# Mutating a minibinder against the immunity protein CdiI

The target is the ribonuclease toxin immunity protein CdiI from Pasteurellaceae.

Target sequence: MKYFANFIGKLTTCFGTSETLAPSEKLKGLIISIQNNIIPKYTPIRESSPDGLSSCLHLMKDCVIEDQEFAAAYHCYIDAIYNDGVFLRAMYYILVEKDGYCPEWVACYYPEWNCPDPDLHFEGVRFEIGGISDIQCRADVPEEVAFFYLKKACERFMELHPEKEYSDYLQLMLDNWKPL

Starting binder sequence: LSPSFVEDMQAYIFAFEILMALLDVFKELGDRENVAKVYAMFIKTLKEMISDQERYIKENPGEDEEMIKTLKQQIKEAREFIEEFIKEKEKYEQ

Folding the sequences together gives this model.
């Protein structure tokens, strides 16, 4: 794989990488193909709503976090990615790629020390609520703390989705996790 | 380069990054069945990328000559990786 990584580097130099949160139709198709053959899909569990609409599940509602800013950012992030159907994809980008996963309203990402923007020069892993111009909540936590709570979310996901393909996928990432 | 073609190439790069990470994980675990599946997806994805690049070259004869040369070199390298990955996949299917 060393030589293939060099080939990917050449492609990246030629074409760049996408930063968009709205993936192209080609990218959606490739992700779906990988998920269908390797990374399993799931259907988010919904709760009954008094107004007759399905309501989002609060995945980690029983998980107590003493730091109020981290609690808010973490719970909002986990609920957003779970209910959007992208939990498994998000865990891959956070736990394996060590890049992050940043949909429209919430973000979890690593620092970018090579970027001239000093806001991206932080320690640990960042959880954030809000858009580019409207950050409502932000918490930077040590990577091991982020992993501890992400592992809890994965374990809760596997409780709700007991199918073997989910546990095989998630447990592989958890068991092979290493700090940067 | 057309914007849609660049976007498609970026999608392939993203897919290859996923597949590389999954390959490393499944090899570390000794999960031979999933290693073979990852190699199959590498092969499929490389063939799709080659097809898109060949179509772009055919449909855009006015494209920069150095860019066309770069795309042709990428196609050549991708075909070599396809042959390598076919051999690797067979090792894990035994």
């Amino acid at each position: 794989m060393k030589y293939f990584a060099n080939f990917i580097g050449k492609l990246t130099t030629c074409f760049g990488t996408s930063e968009t949160l709205a993936p192209s139709e080609k990218l959606k198709g490739l992700i779906i193909s990988i998920q269908n053959n390797i990374i399993p899909k799931y259907t988010p569990i919904r709760e009954s709503s008094p107004d007759g609409l399905s309501s989002c599940l609060h995945l980690m509602k029983d998980c107590v976090i003493e730091d109020q800013e981290f609690a808010a950012a973490y719970h909002c992030y986990i609920d957003a990615i779970y209910n959007d159907g992208v939990f498994l994809r998000a865990m891959y980008y956070i736990l394996v790629e060590k890049d992050g996963y940043c949909p429209e309203w919430v973000a979890c990402y690593y620092p970018e020390w090579n970027c001239p923007d000093p806001d991206l020069h932080f320690e640990g892993v960042r959880f954030e609520i809000g858009g580019i111009s409207d950050i409502q909540c932000r918490a930077d936590v040590p990577e091991e703390v982020a992993f501890f709570y992400l592992k809890k979310a994965c374990e809760r996901f596997m409780e709700l989705h007991p199918e073997k393909e989910y546990s095989d996928y998630l447990q592989l990432m958890l068991d092979n996790w290493k700090p940067l | 380069l057309s914007p849609s073609f660049v976007e498609d190439m970026q999608a392939y790069i993203f897919a290859f990054e996923i597949l590389m990470a999954l390959l490393d994980v499944f090899k570390e675990l000794g999960d031979r069945e999933n290693v073979a599946k990852v190699y199959a997806m590498f092969i499929k994805t490389l063939k799709e990328m080659i097809s898109d690049q060949e179509r772009y070259i055919k449909e855009n004869p006015g494209e920069d000559e150095e860019m066309i040369k770069t795309l042709k070199q990428q196609i050549k390298e991708a075909r070599e990786f396809i042959e390598e990955f076919i051999k690797e996949k067979e090792k894990y299917e035994q």

All structures and effects on binding described here are computed predictions, not measurements.

## L to M at position 1, Q to N at 10, E to K at 17, A to E at 78

The binder's L1 and Q10 lie against target F15, with Q10 also hydrogen bonding to its backbone. Binder E17 and A78 graze target I8 and F7, respectively.

I'd call this variant neutral for predicted binding, so the starting binder remains the working design. The shorter N10 loses the hydrogen bond, while K17 and E78 settle against their target neighbors, perhaps compensating.

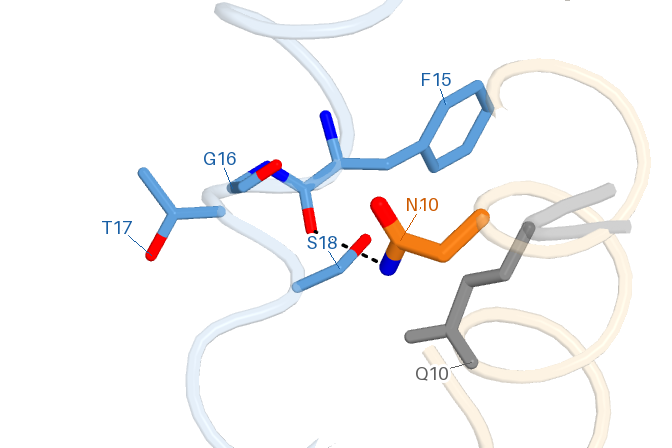
Q to N at position 10 near target F15, G16, T17 and S18, with the old side chain gray, the new one orange and target residues blue. In every panel, a dashed line is a polar contact in that particular model; only those that persist from model to model count as bonds in the text.

## Y to Q at position 12, L to I at 29, D to Q at 52, L to K at 71

Binder Y12 hydrogen bonds to target K26, and binder D52 forms a salt bridge with the same lysine. Binder L29 touches target L172 and N176, while L71 meets target F15.

In predicted binding, this variant is a step backward from the working design and is dropped. It has no reliable modelled placement. Disturbing both partners of target K26 may be costly, although no mutation is isolated.

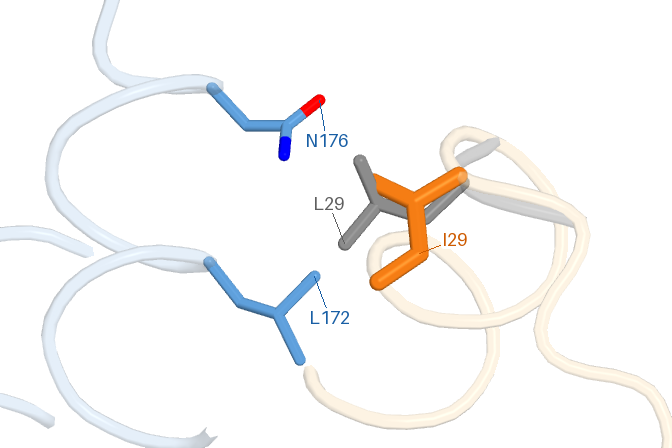
L to I at position 29 near target L172 and N176, with the variant overlaid on the earlier pose.

## L to F at position 1, K to R at 37

Binder L1, in the opening loop, touches target F15. Binder K37, in helix 2, brushes target N37 and I38.

The complex is likely no tighter or looser than with the working design, which stays. Binder F1 also reaches target C14, but helix 3 loses contacts with that patch, and R37 remains peripheral. Position 1 seems to accept various hydrophobic side chains.

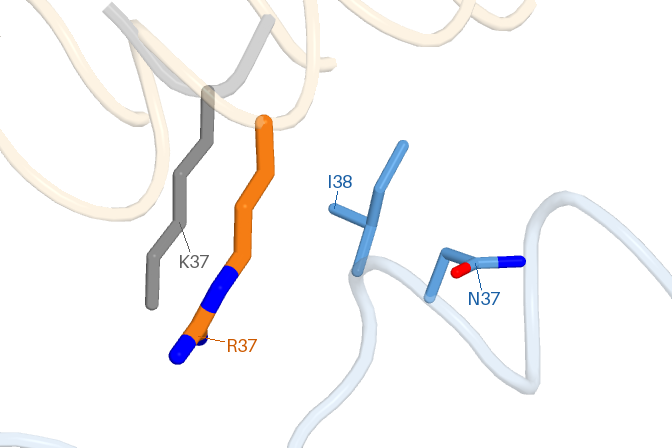
K to R at position 37 beside target N37 and I38.

## N to K at position 34

Binder N34, in helix 2, has no consistent contact with the target.

Carrying this mutation, the binder is improved in predicted binding and becomes the working design. The lysine only skims target I38 and P40, too little to explain the gain. The benefit may be indirect, since binder I18, L22 and V25 in helix 1 gain contacts with target L172, E165 and K164, respectively.

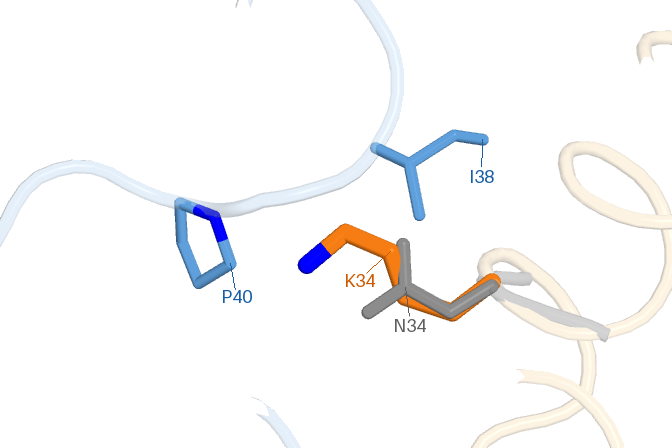
N to K at position 34 near target I38 and P40, with the old binder overlaid on the new pose.

## F to M at position 16, F to K at 26

Both phenylalanines belong to binder helix 1. F16 rests on target F4, I8 and L11, and F26 on target I38 and E165.

These mutations presumably make the binder inferior to the working design, and they are discarded. Binder M16 loses target L11, while K26 gives up target I38 and forms a salt bridge with E165. The charge pair may not repay the lost aromatic packing.

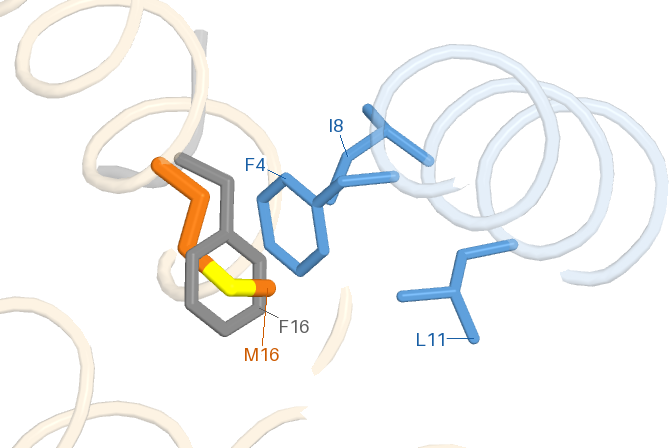
F to M at position 16 against target F4, I8 and L11.

## F to L at position 5

Binder F5, early in helix 1, leans on target F15.

With this mutation, predicted affinity holds steady, and the working design is kept. The leucine makes no lasting target contact. The ring is probably dispensable because other binder residues also cover target F15.

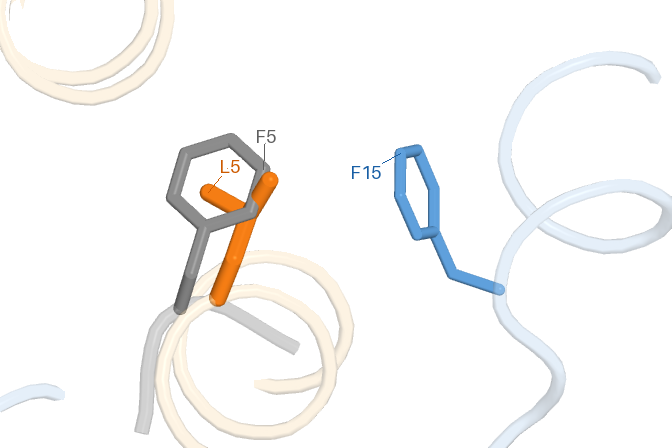
F to L at position 5 near target F15.

## F to M at position 42

Binder F42, in helix 2, contacts target M1 and F4.

I'd call the mutation neutral for predicted binding, and it is not adopted. The methionine loses target M1 but keeps F4, suggesting that a flexible hydrophobic side chain suffices here.

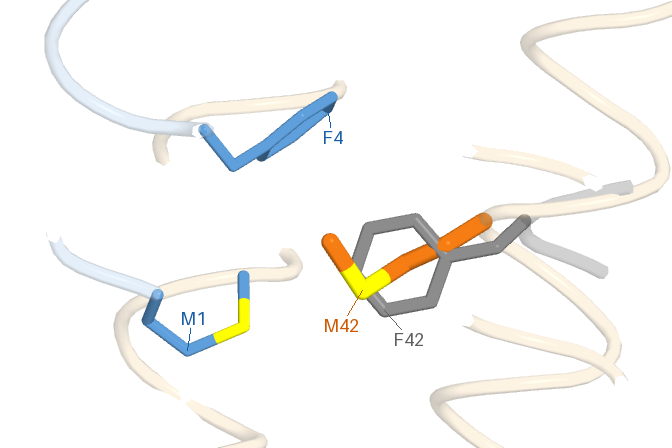
F to M at position 42 beside target M1 and F4.

## A to R at position 15, F to W at 16, L to I at 22, K to V at 44

Binder A15 sits against target L30, and F16 against target F4, I8 and L11. Binder L22 reaches target I38, I39 and E165, while K44 grazes target S33.

For binding, the variant is a predicted step down from the working design and is set aside. Binder R15 and V44 make no stable contact, W16 loses target L11, and I22 merely brushes target I34. A long, charged arginine probably suits the snug hydrophobic site poorly, but the other mutations may contribute.

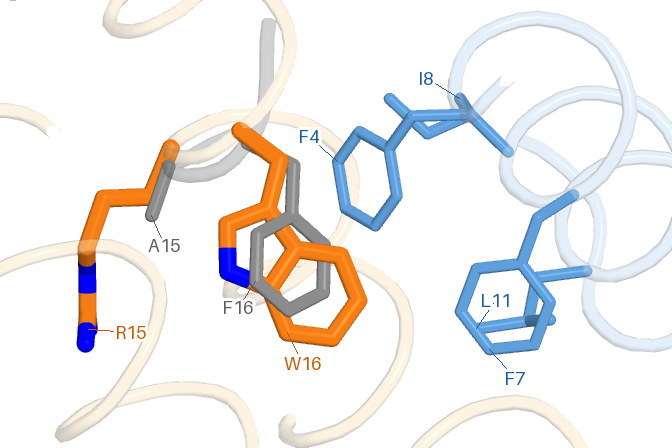
F to W at position 16 and A to R at 15 near target F4, F7, I8 and L11, with the old binder overlaid on the new pose.

## I to L at position 13, F to E at 85

Binder I13 touches target L11. Binder F85, in helix 3, covers target M1 and F4.

This complex is likely looser than with the working design, so neither mutation is kept. Binder L13 extends its contacts to target I8 and T12, whereas E85 loses target F4 and hardly reaches M1. Replacing a ring with a charge at this hydrophobic patch is the more plausible cost.

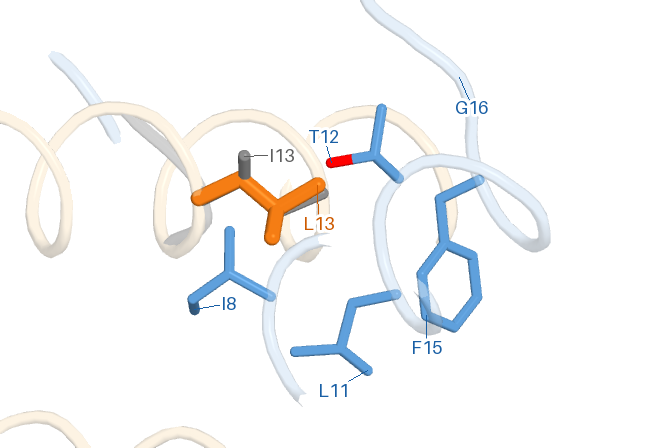
I to L at position 13 among target I8, L11, T12, F15 and G16.

## E to S at position 7, L to K at 29, Q to W at 74, F to H at 81

Binder E7 touches target T20, and L29 now only grazes target E165. In helix 3, Q74 meets target L11 and F15, and F81 meets target Y3, F4 and F7.

With these mutations, the binder is expected to bind better and becomes the working design. Binder W74 spreads across target F7, K10, L11, C14 and F15, and K29 forms a salt bridge with target E165. Binder H81 keeps the old ring's partners, while S7 makes only light contact. The broad indole and the charge pair could both help, though their effects cannot be separated.

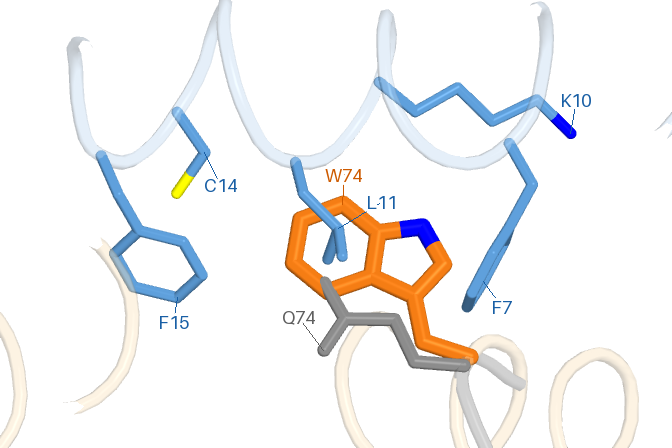
Q to W at position 74 against target F7, K10, L11, C14 and F15.

## V to A at position 25, M to N at 41

Binder V25 lies against target K164 and E165, and M41 against target S33, N37 and I38.

In modelled binding, this variant is far superior and replaces the working design. Binder A25 keeps the valine's partners with less bulk, while N41 hydrogen bonds to target S33 and still touches I38. Smaller side chains may allow a closer fit, and an amide suits the serine hydroxyl, but either mutation could account for the gain.

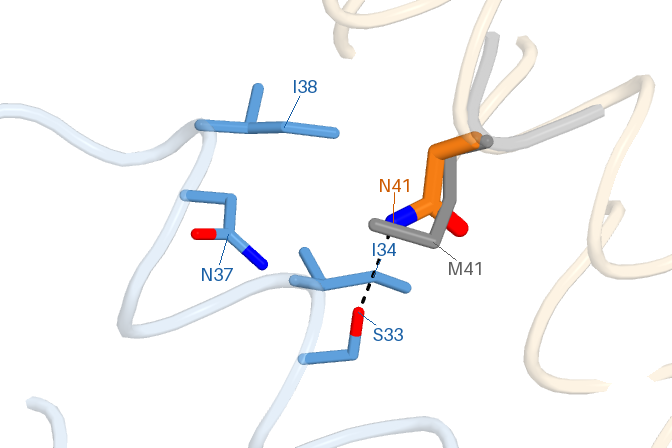
M to N at position 41 beside target S33, I34, N37 and I38.

## F to Y at position 26

Binder F26 now nestles against target I38, P40 and E165.

With the added hydroxyl, predicted affinity falls, so phenylalanine stays. The tyrosine hydrogen bonds to the backbone of target I38 but no longer packs against that residue, and binder I18 loses target Y169. As with lysine earlier, a polar interaction seems a poor exchange for nonpolar contact here.

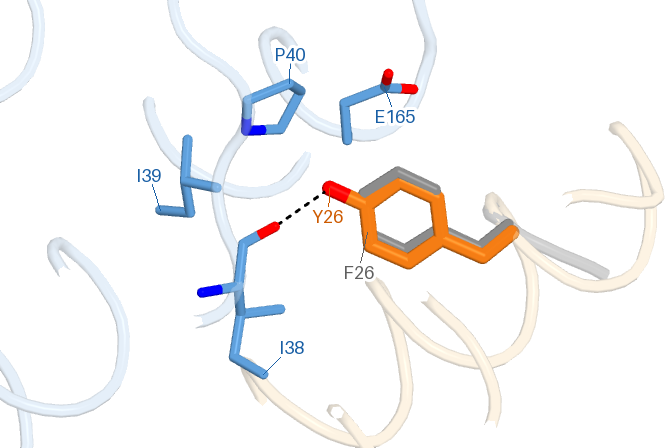
F to Y at position 26 near target I38, I39, P40 and E165.

## A to D at position 15, A to Y at 21

In binder helix 1, A15 faces target L30 and A21 faces target D168.

I'd call this pair a heavy loser for predicted binding, and it is rejected. The binder shifts, neither new residue holds a target contact, and binder Y12 loses its hydrogen bond to target K26. Both sites may lack room, and aspartate, like arginine before it, is a poor match for leucine.

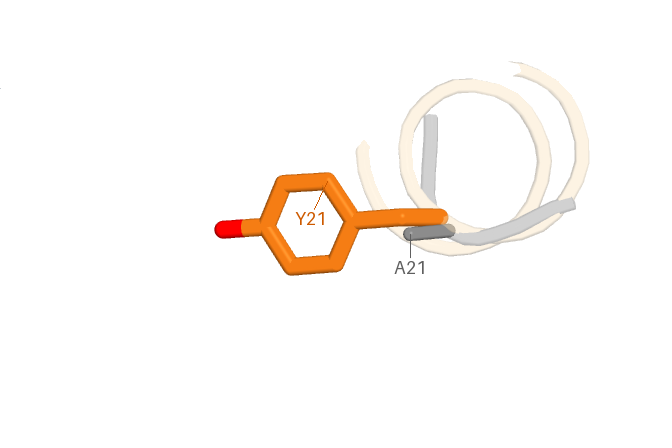
A to Y at position 21, with the old binder overlaid on the new pose and no target residue near enough to draw.

## F to W at position 14, E to D at 28

Binder F14 fits among target L21, I31, V96 and N176, while E28 lightly touches target K164.

The variant is a large predicted step backward from the working design and is dropped. Binder W14 keeps target I31 and V96 but exchanges L21 and N176 for L27. Binder D28 gains a salt bridge with target K164. The indole may be too large for the pocket, although it is not tested alone.

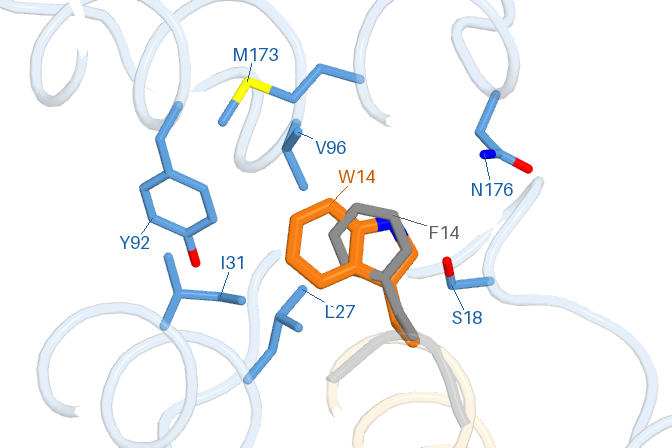
F to W at position 14 among target S18, L27, I31, Y92, V96, M173 and N176.

## L to F at position 22, K to F at 29, F to Y at 42, T to F at 45

Binder L22 contacts target I39 and E165, and K29 pairs with that glutamate. Binder F42 rests on target M1 and F4, while T45 brushes target L30.

The complex is likely much looser than with the working design, which is retained. Binder F29 loses the salt bridge, F22 turns to target I34, I38 and Y92, and Y42 keeps its neighbors. Binder F45 meets target L30, S33 and I34. The added bulk may displace helix 1, which loses contacts with target F4, E165 and Y169.

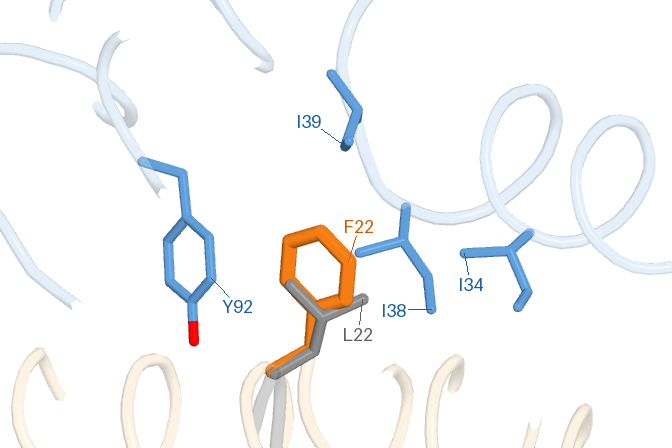
L to F at position 22 near target I34, I38, I39 and Y92, with the old binder overlaid on the new pose.

## I to V at position 13

Binder I13, in helix 1, touches target L11.

Carrying valine, the binder is essentially unchanged in predicted binding, and the working design stands. The contact with target L11 persists, so the extra carbon of isoleucine appears to add little.

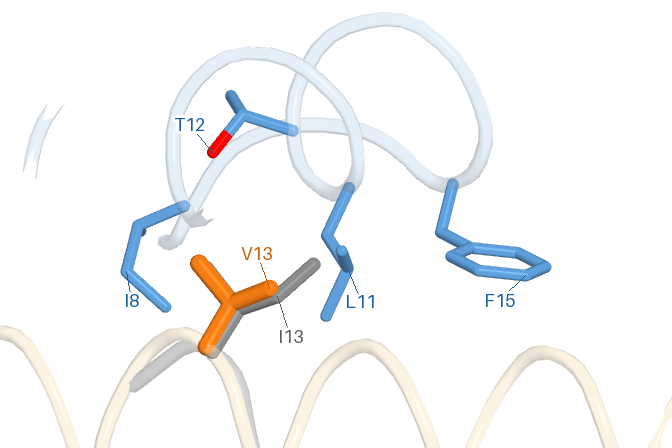
I to V at position 13 near target I8, L11, T12 and F15.

## The final design and what CdiI favors

The best design overall is the variant that introduces V to A at position 25 and M to N at 41. It also carries the mutations accepted at positions 7, 29, 34, 74 and 81, and its predicted binding is far better than that of the starting binder.

Final binder sequence: LSPSFVSDMQAYIFAFEILMALLDAFKEKGDREKVAKVYANFIKTLKEMISDQERYIKENPGEDEEMIKTLKQWIKEAREHIEEFIKEKEKYEQ

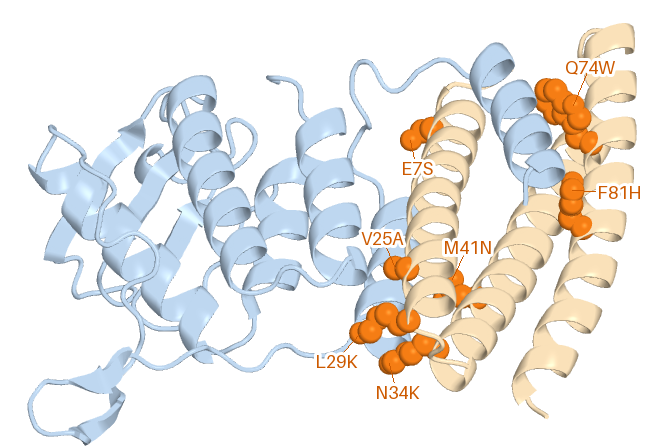
The whole final complex, with the target pale blue, the binder pale orange and side chains that differ from the start as orange spheres.

The predictions favor hydrophobic cover for the target helix bearing F4, F7, I8, L11 and F15, supplied by binder F16, W74 and F85. Elsewhere along binder helix 1, they favor phenylalanine at positions 14 and 26, leucine at 22, and alanine at 15, 21 and 25. Binder positions 1, 5, 13 and 42 tolerate some hydrophobic substitutions.

The favored polar residues have specific partners: binder Y12 and D52 with target K26, binder K29 with target E165, and binder N41 with target S33. Lysine at binder position 34, which ends up hydrogen bonded to the backbone of target I38, is the one gain shown in isolation. The other preferences rest mostly on combined mutations.

The predictions argue against charges facing hydrophobic patches, extra bulk in snug sites, and giving up close packing for a new hydrogen bond or salt bridge.